User: The target is a DUF2958 domain-containing protein from a Thermoanaerobaculia bacterium.

Target sequence: MNEPTATTPRHLEQLLPLLRRYVPATQLRFLWSLATDSEEAEAFANQLRELATTIDAMPLTYQGDRIARLHYFAPSADWWITELDAGDGTASHPRLEPQHQAFGLSRLFDDPELGYISLPELLRTPGVEIDLYWSPKSVEDLRARCAR

Starting minibinder: MRLLEDFDFEEALRIFDEQGGSWEAAKEVARRLFERAGVKGLTEAESERLAEKHYEGAQALSKKNGKISVRTFLLFLAHSLEQFAERLEALSR

Here is the predicted structure of the unmutated complex.
């Protein structure tokens, strides 16, 4: 009988409140089916746990190190996330109304722009996916790659 | 998943096996899937980019069995195309 603790893998159901806020809904349903109902279920369950761990460990606004640890993409766009604004109802500033935002580098056209990203708007973007295989990269590196 | 119904998985596996799981093999398999999908909102460059993203992901998740890597590639790419097509239809309503 397993209990969820900080020292054991979380049960997938415990991840849903977090994952729903950061994973596009259709993608989450797809990944969930793979993690619960496929021959490779444990491997995909581990991918979801790793993603949740990465999200939990993300720097909050004003605490970032300019390293993008999350990446979203669509057919011709990228969003590289360096910081999260505690969008779970907890404001990054205690006296402000909570917002569901991220901070990072967006490339919607040719030139990347650093700024705030509305997570609800991002997650509704046609074709958007969270990158499950992203390795952290600095904003400086990403700008250099985009300039080519 | 509708895009993978009646998709010739054995042919995809053969292409991958013949070319050692190369990116060139993945592009050919992806091209066949794109033709089946018929999504008009994607350029050739966007399609290749999606295929490359999912090839990299499948390589990262592959087990030692190459057939699993091909299946992962196809599943994720097909899902990507289906959700894109569904979202475009929703916006046009």
């Amino acid at each position: 009988m397993n209990e969820p603790t900080a020292t054991t893998p979380r049960h997938l159901e415990q991840l849903l409140p977090l994952l729903r806020r950061y994973v596009p809904a259709t993608q989450l349903r797809f990944l969930w089916s793979l993690a619960t109902d496929s021959e490779e279920a444990e491997a995909f369950a581990n991918q979801l746990r790793e993603l949740a761990t990465t999200i939990d460990a993300m720097p909050l606004t004003y605490q970032g190190d300019r390293i993008a640890r999350l990446h979203y993409f669509a057919p011709s766009a990228d969003w590289w996330i360096t910081e999260l604004d505690a969008g779970d109802g907890t404001a990054s500033h205690p006296r402000l109304e909570p917002q569901h935002q991220a901070f990072g580098l967006s490339r919607l056209f040719d030139d990347p722009e650093l700024g705030y990203i509305s997570l609800p708007e991002l997650l509704r973007t046609p074709g958007v996916e969270i990158d499950l295989y992203w390795s952290p990269k600095s904003v400086e590196d990403l700008r250099a790659r985009c300039a080519r | 998943m509708r895009l993978l119904e009646d998709f010739d998985f054995e042919e995809a596996l053969r292409i991958f096996d013949e070319q050692g799981g190369s990116w060139e093999a993945a592009k050919e398999v992806a091209r066949r899937l794109f033709e089946r999908a018929g999504v008009k909102g994607l350029t050739e460059a966007e399609s290749e980019r999606l295929a490359e993203k999912h090839y990299e992901g499948a390589q990262a998740l592959s087990k030692k069995n190459g057939k699993i890597s091909v299946r992962t590639f196809l599943l994720f790419l097909a899902h990507s195309l289906e959700q894109f097509a569904e979202r475009l239809e929703a916006l046009s309503r």

Every structure and outcome here is computed rather than measured.

The first candidate mutates phenylalanine 76 and histidine 79, both in binder helix 4, to tyrosine. What happens?

Expert: Phe76 lies against the target's Phe30, Leu31, Leu34 and Phe44, and His79 against its Thr26 and Phe30. The pair is predicted to be harmful. Tyr79 gains hydrogen bonds, while Tyr76 trades target Leu34 for Leu132, and its hydroxyl may suit that greasy patch poorly.

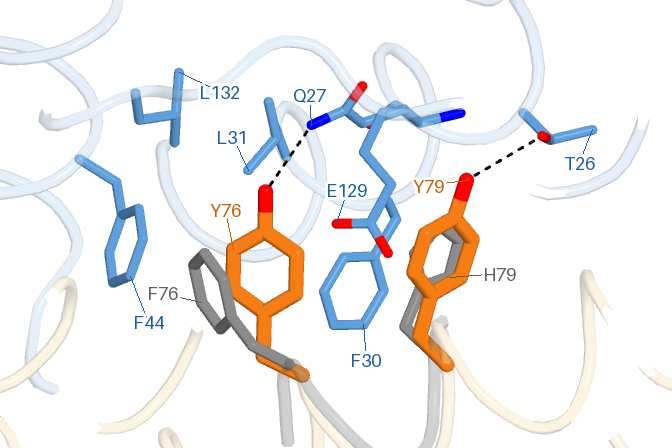
Phenylalanine 76 and histidine 79 to tyrosine near target Phe30 and Phe44, with old side chains gray, new ones orange and target residues blue. Throughout, dashed lines are the polar contacts of just the one model drawn; the description keeps to bonds found in a majority of the models.

User: What about leucine 42 to valine and leucine 91 to lysine?

Expert: Leu42, in a binder loop, touches target Pro75; Leu91, in helix 4, touches target Pro126. These mutations are expected to reduce affinity. Neither replacement keeps a stable contact, so both prolines lose a hydrophobic partner.

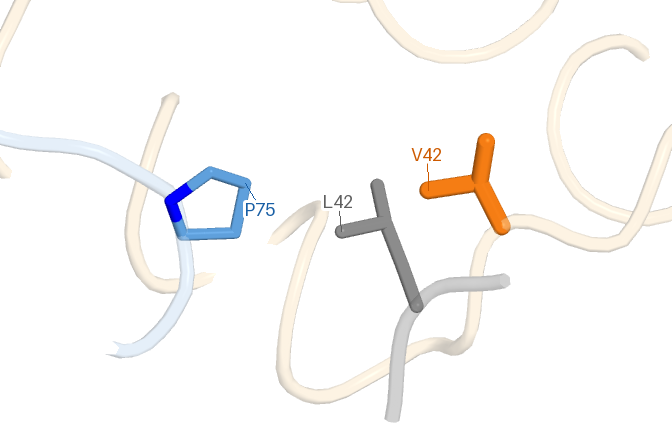
Leucine 42 to valine, beside target Pro75.

User: And lysine 53 to isoleucine, glycine 57 to glutamine and histidine 79 to phenylalanine?

Expert: In helix 3, Lys53 rests on target Phe73 and Gly57 grazes target Tyr133; His79 meets target Thr26 and Phe30. The combination is predicted to be helpful and becomes the current lead. Ile53 keeps Phe73, Gln57 hydrogen-bonds to the target's Leu132 backbone, and Phe79 extends to its Gln27 and Glu129. Fuller packing may explain the gain, though no mutation can be credited alone.

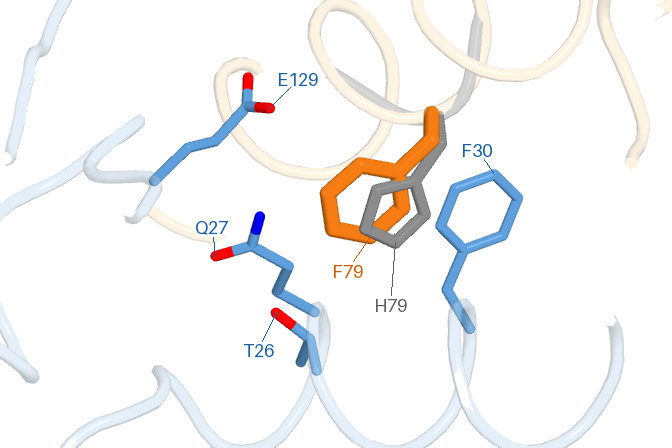
Histidine 79 to phenylalanine, among target Thr26, Gln27, Phe30 and Glu129.

User: Next come glutamate 46 to lysine, arginine 49 to isoleucine and phenylalanine 76 to methionine.

Expert: In helix 3, Glu46 hydrogen-bonds to target Ser76, while Arg49 binds the target backbone at Ala74, Pro75 and Ala77 and forms a salt bridge with Asp78. Phe76 contacts target Phe30 and Phe44. Predicted affinity drops sharply. The binder cannot be placed reliably, perhaps because polar and hydrophobic anchors change together.

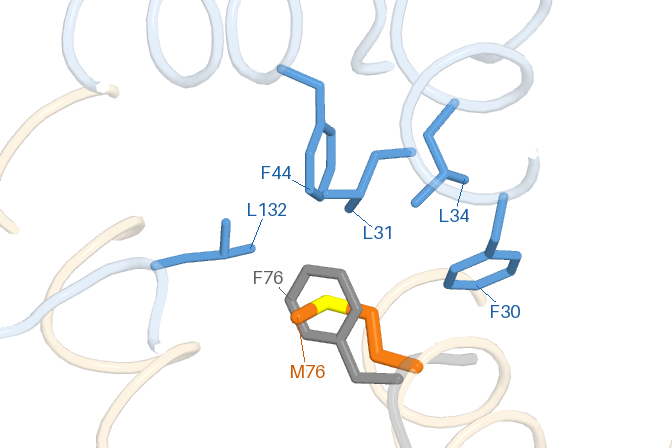
Phenylalanine 76 to methionine, with target Phe30, Leu31, Leu34, Phe44 and Leu132.

User: How do arginine 49 to tryptophan and histidine 54 to lysine fare?

Expert: Arg49 holds the target's Pro75 loop, and His54, in helix 3, hydrogen-bonds to target Glu129. This candidate is predicted to be very harmful. Lys54 forms a salt bridge with Glu129, but Trp49 finds no lasting partner, and binder Leu42 and Glu46 leave Pro75. Losing that loop probably outweighs the new charge pair.

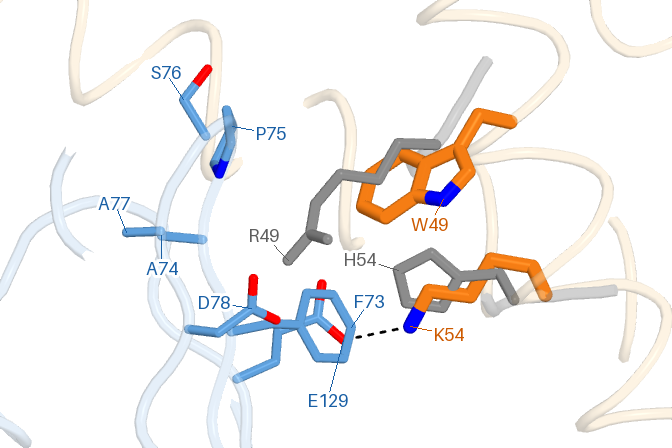
Arginine 49 to tryptophan and histidine 54 to lysine, near target Pro75, Asp78 and Glu129.

User: Suppose we mutate glutamate 46 and glutamine 83 to proline.

Expert: Glu46 bonds to target Ser76, and Gln83, in helix 4, to target Thr26 and the Val128 backbone. Affinity is expected to fall. The prolines touch target Pro75 and Gly127 respectively but lose those hydrogen bonds, and they may also distort their helices.

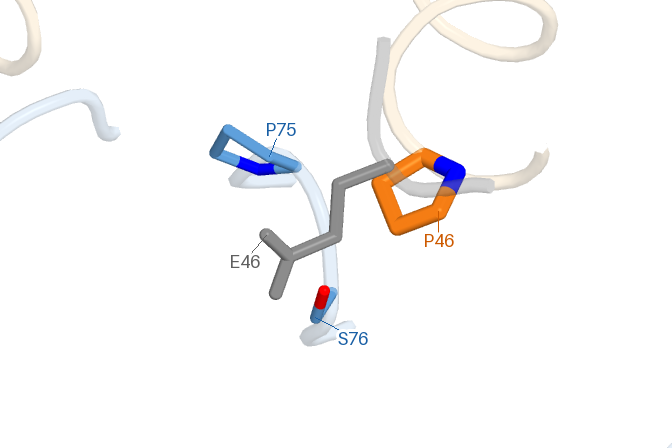
Glutamate 46 to proline, by target Pro75 and Ser76.

User: What of leucine 61 to histidine with arginine 87 to glutamine?

Expert: Leu61, in helix 3, sits against target Phe44 and Gln47. Arg87, in helix 4, bonds to the target backbone from Leu123 to Thr125. The pair is expected to enhance affinity and joins the current lead. His61 keeps Phe44 and hydrogen-bonds to target Glu40 and Tyr133, while Gln87 bonds to the target's Gly127 backbone. A polar ring plausibly suits the mixed surface around position 61, though either mutation could be responsible.

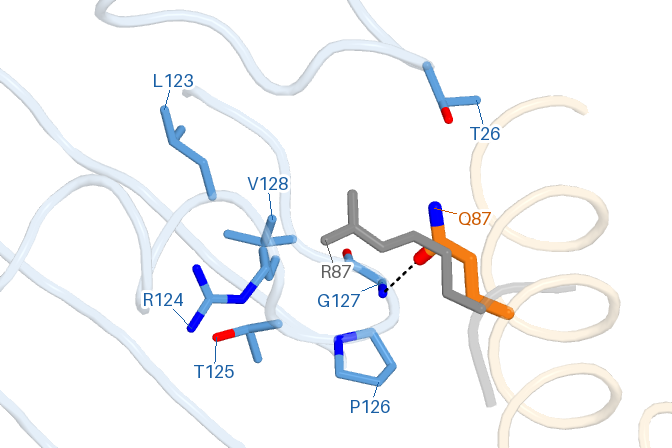
Arginine 87 to glutamine, along target Leu123 to Val128.

User: Then arginine 49 to valine and histidine 61 to glutamate?

Expert: Arg49 ties down target Asp78 and the nearby backbone; His61 links target Glu40 and Tyr133. A large loss of affinity is predicted. Val49 merely touches Pro75, and Glu61 keeps only Tyr133. Neither can donate the former hydrogen bonds, and Glu40 may repel the new acid.

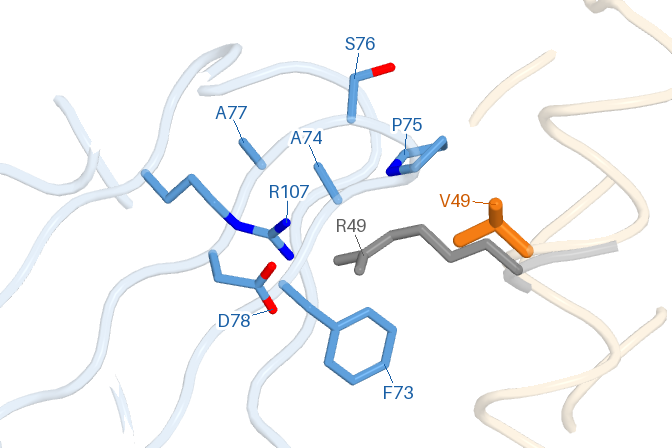
Arginine 49 to valine, near target Pro75, Asp78 and Arg107.

User: Consider phenylalanine 79 to tyrosine, serine 80 to arginine and glutamine 87 to isoleucine.

Expert: Along helix 4, Phe79 spans target Thr26, Gln27, Phe30 and Glu129, Ser80 bonds to Glu129, and Gln87 to Gly127. The set is predicted to be strongly harmful. Tyr79 adds backbone bonds and Arg80 a salt bridge with Glu129, but Ile87 and binder Gln83 both lose Gly127. The bulky arginine may crowd that loop.

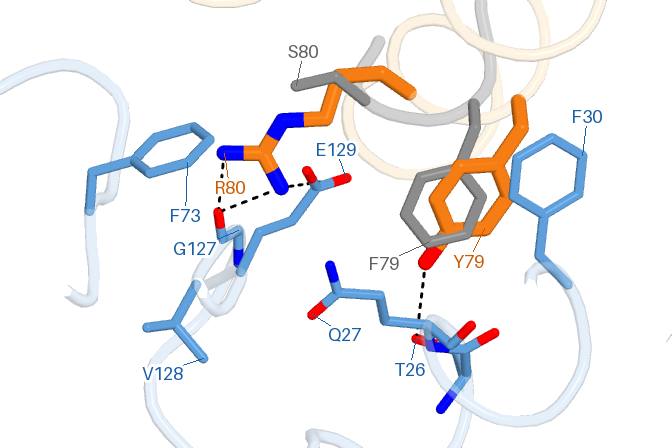
Phenylalanine 79 to tyrosine and serine 80 to arginine, near target Phe30, Gly127 and Glu129.

User: How about glutamate 46 to tyrosine, histidine 61 to valine and phenylalanine 84 to methionine?

Expert: Glu46 bonds to target Ser76, and His61 to target Glu40 and Tyr133. Phe84, in helix 4, bridges target Pro75, Pro126 and Gly127. These mutations are expected to reduce affinity greatly. Tyr46 and Met84 retain only Pro75, and Val61 reaches only target Gln47, so the damage may be spread over several sites.

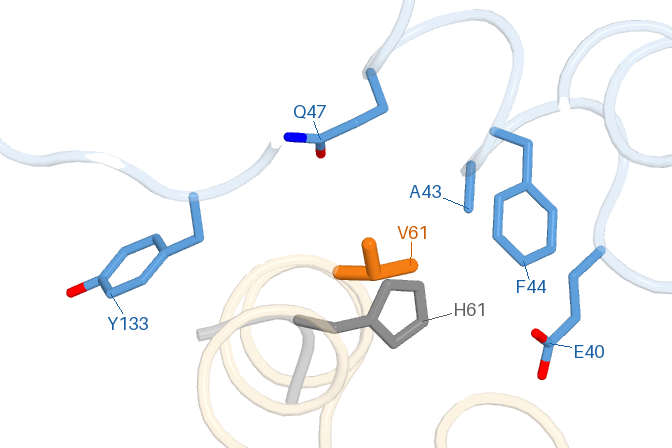
Histidine 61 to valine, with target Glu40, Phe44, Gln47 and Tyr133.

User: And leucine 50 to valine with phenylalanine 79 to isoleucine?

Expert: Leu50, in helix 3, covers target Phe73 and Pro75, while Phe79 lies across the target's Thr26, Gln27, Phe30 and Glu129. The prediction is very harmful. Val50 keeps only Pro75, Ile79 only Phe30, and binder Phe76 slips off target Phe30, Leu31 and Leu34. The smaller, branched side chains probably underfill both sites.

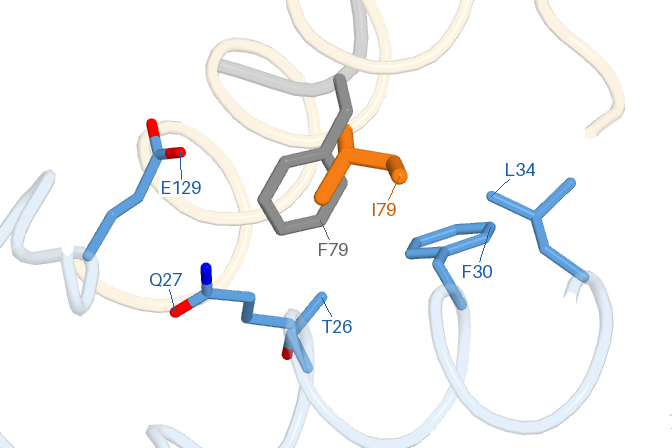
Phenylalanine 79 to isoleucine, near target Thr26, Gln27, Phe30 and Glu129.

User: What follows from arginine 49 to phenylalanine, isoleucine 53 to methionine and histidine 61 to leucine?

Expert: Arg49 and His61 hydrogen-bond around target Asp78 and Glu40 respectively, and Ile53 touches target Phe73. Affinity is expected to be much lower. Phe49 and Met53 both meet Phe73, and Leu61 returns to target Phe44 and Gln47. Nonpolar contact apparently cannot replace the lost hydrogen bonds.

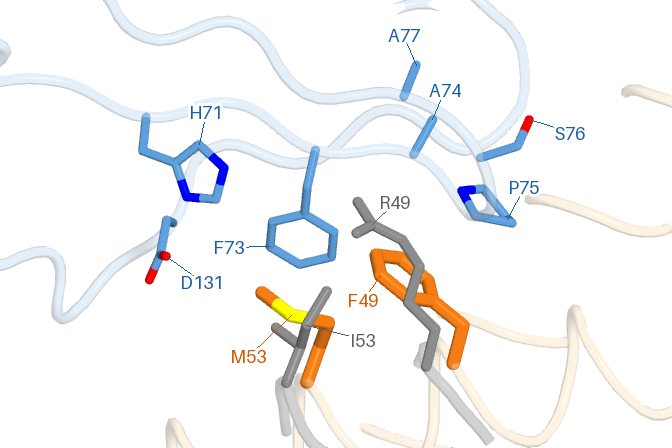
Arginine 49 to phenylalanine and isoleucine 53 to methionine, near target Phe73 and Pro75.

User: Take histidine 54 to asparagine, histidine 61 to arginine and glutamine 87 to serine.

Expert: His54 now only brushes target Phe73 and Glu129, His61 bonds to target Glu40 and Tyr133, and Gln87 to target Gly127. The mutations are predicted to be harmless but no improvement, so the current lead stays. Asn54 makes no lasting contact. Arg61 and Ser87 lose the hydrogen bonds but keep their packing, Arg61 against target Phe44 and Tyr133 and Ser87 against target Pro126, which may be enough.

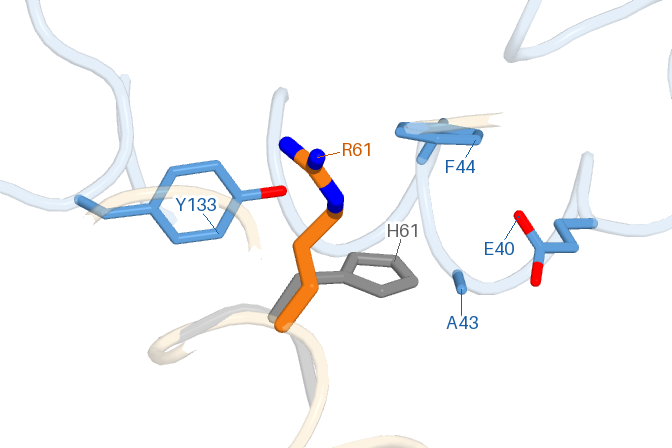
Histidine 61 to arginine, beside target Glu40, Phe44 and Tyr133.

User: What about histidine 61 to phenylalanine and phenylalanine 76 to leucine?

Expert: His61 lies against target Phe44 and Tyr133, and Phe76 fills the patch of target Phe30, Leu31, Leu34, Phe44 and Leu132. This pair is expected to reduce affinity severely. Phe61 loses the hydrogen bonds yet covers target Glu40, Ala43, Phe44 and Tyr133. Leu76 retains only Phe30 and Leu34, making it the likelier cause.

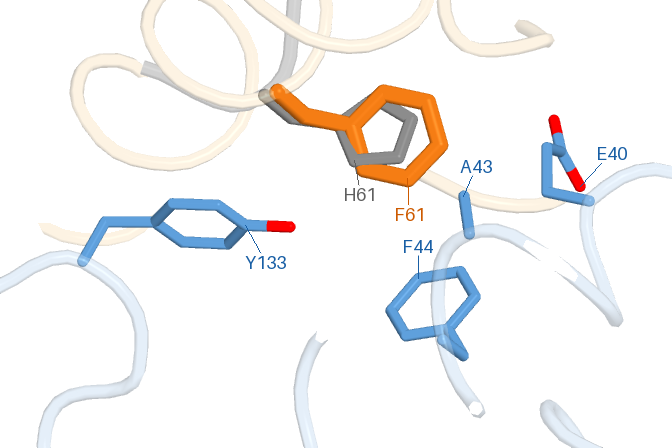
Histidine 61 to phenylalanine, among target Glu40, Ala43, Phe44 and Tyr133.

User: And arginine 49 to histidine with histidine 61 to phenylalanine?

Expert: Arg49 grips target Asp78 and the neighboring backbone, close to the target's like-charged Arg107; His61 bonds to target Glu40 and Tyr133. The candidate is predicted to be neutral and is not carried forward. His49 still hydrogen-bonds to Asp78 and the Ala74 and Pro75 backbone, suggesting those bonds matter more than a full charge. Phe61 sits as before, which further implicates Leu76 in the previous loss.

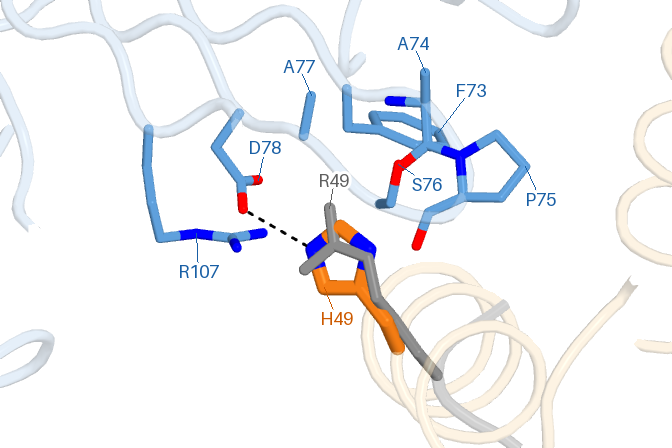
Arginine 49 to histidine, near target Ala74, Pro75, Asp78 and Arg107.

User: Which design is best overall, and what does this target want?

Expert: The current lead, carrying Ile53, Gln57, His61, Phe79 and Gln87, is predicted to bind far better than the start.

Final sequence: MRLLEDFDFEEALRIFDEQGGSWEAAKEVARRLFERAGVKGLTEAESERLAEIHYEQAQAHSKKNGKISVRTFLLFLAFSLEQFAEQLEALSR

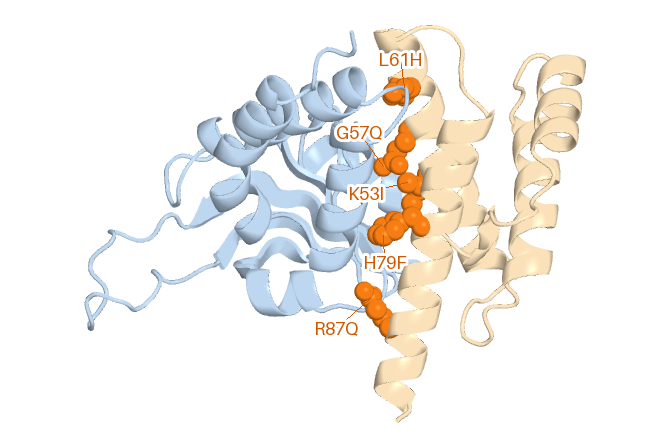
The final complex, with the target pale blue, the binder pale orange and mutated side chains as orange spheres.

Although mutations come in groups, which blurs individual effects, the predictions favor phenylalanine at binder positions 76 and 79, covering the surface around target Phe30. They favor a hydrogen-bond donor at 49, arginine or histidine, for target Asp78 and the adjacent backbone, supported by Glu46 at target Ser76. Binder Leu42, Leu50, Ile53, Phe84 and Leu91 supply hydrophobic cover for target Phe73, Pro75 and Pro126, while binder Ser80 and Gln83 bond to the loop from target Gly127 to Glu129. Position 61 accepts histidine, phenylalanine or arginine against target Phe44 and Tyr133, and 87 accepts glutamine or serine.

The predictions argue against greasy residues at 49, smaller side chains or tyrosine at 76 and 79, an acid at 61, arginine at 80, and prolines in the binding helices.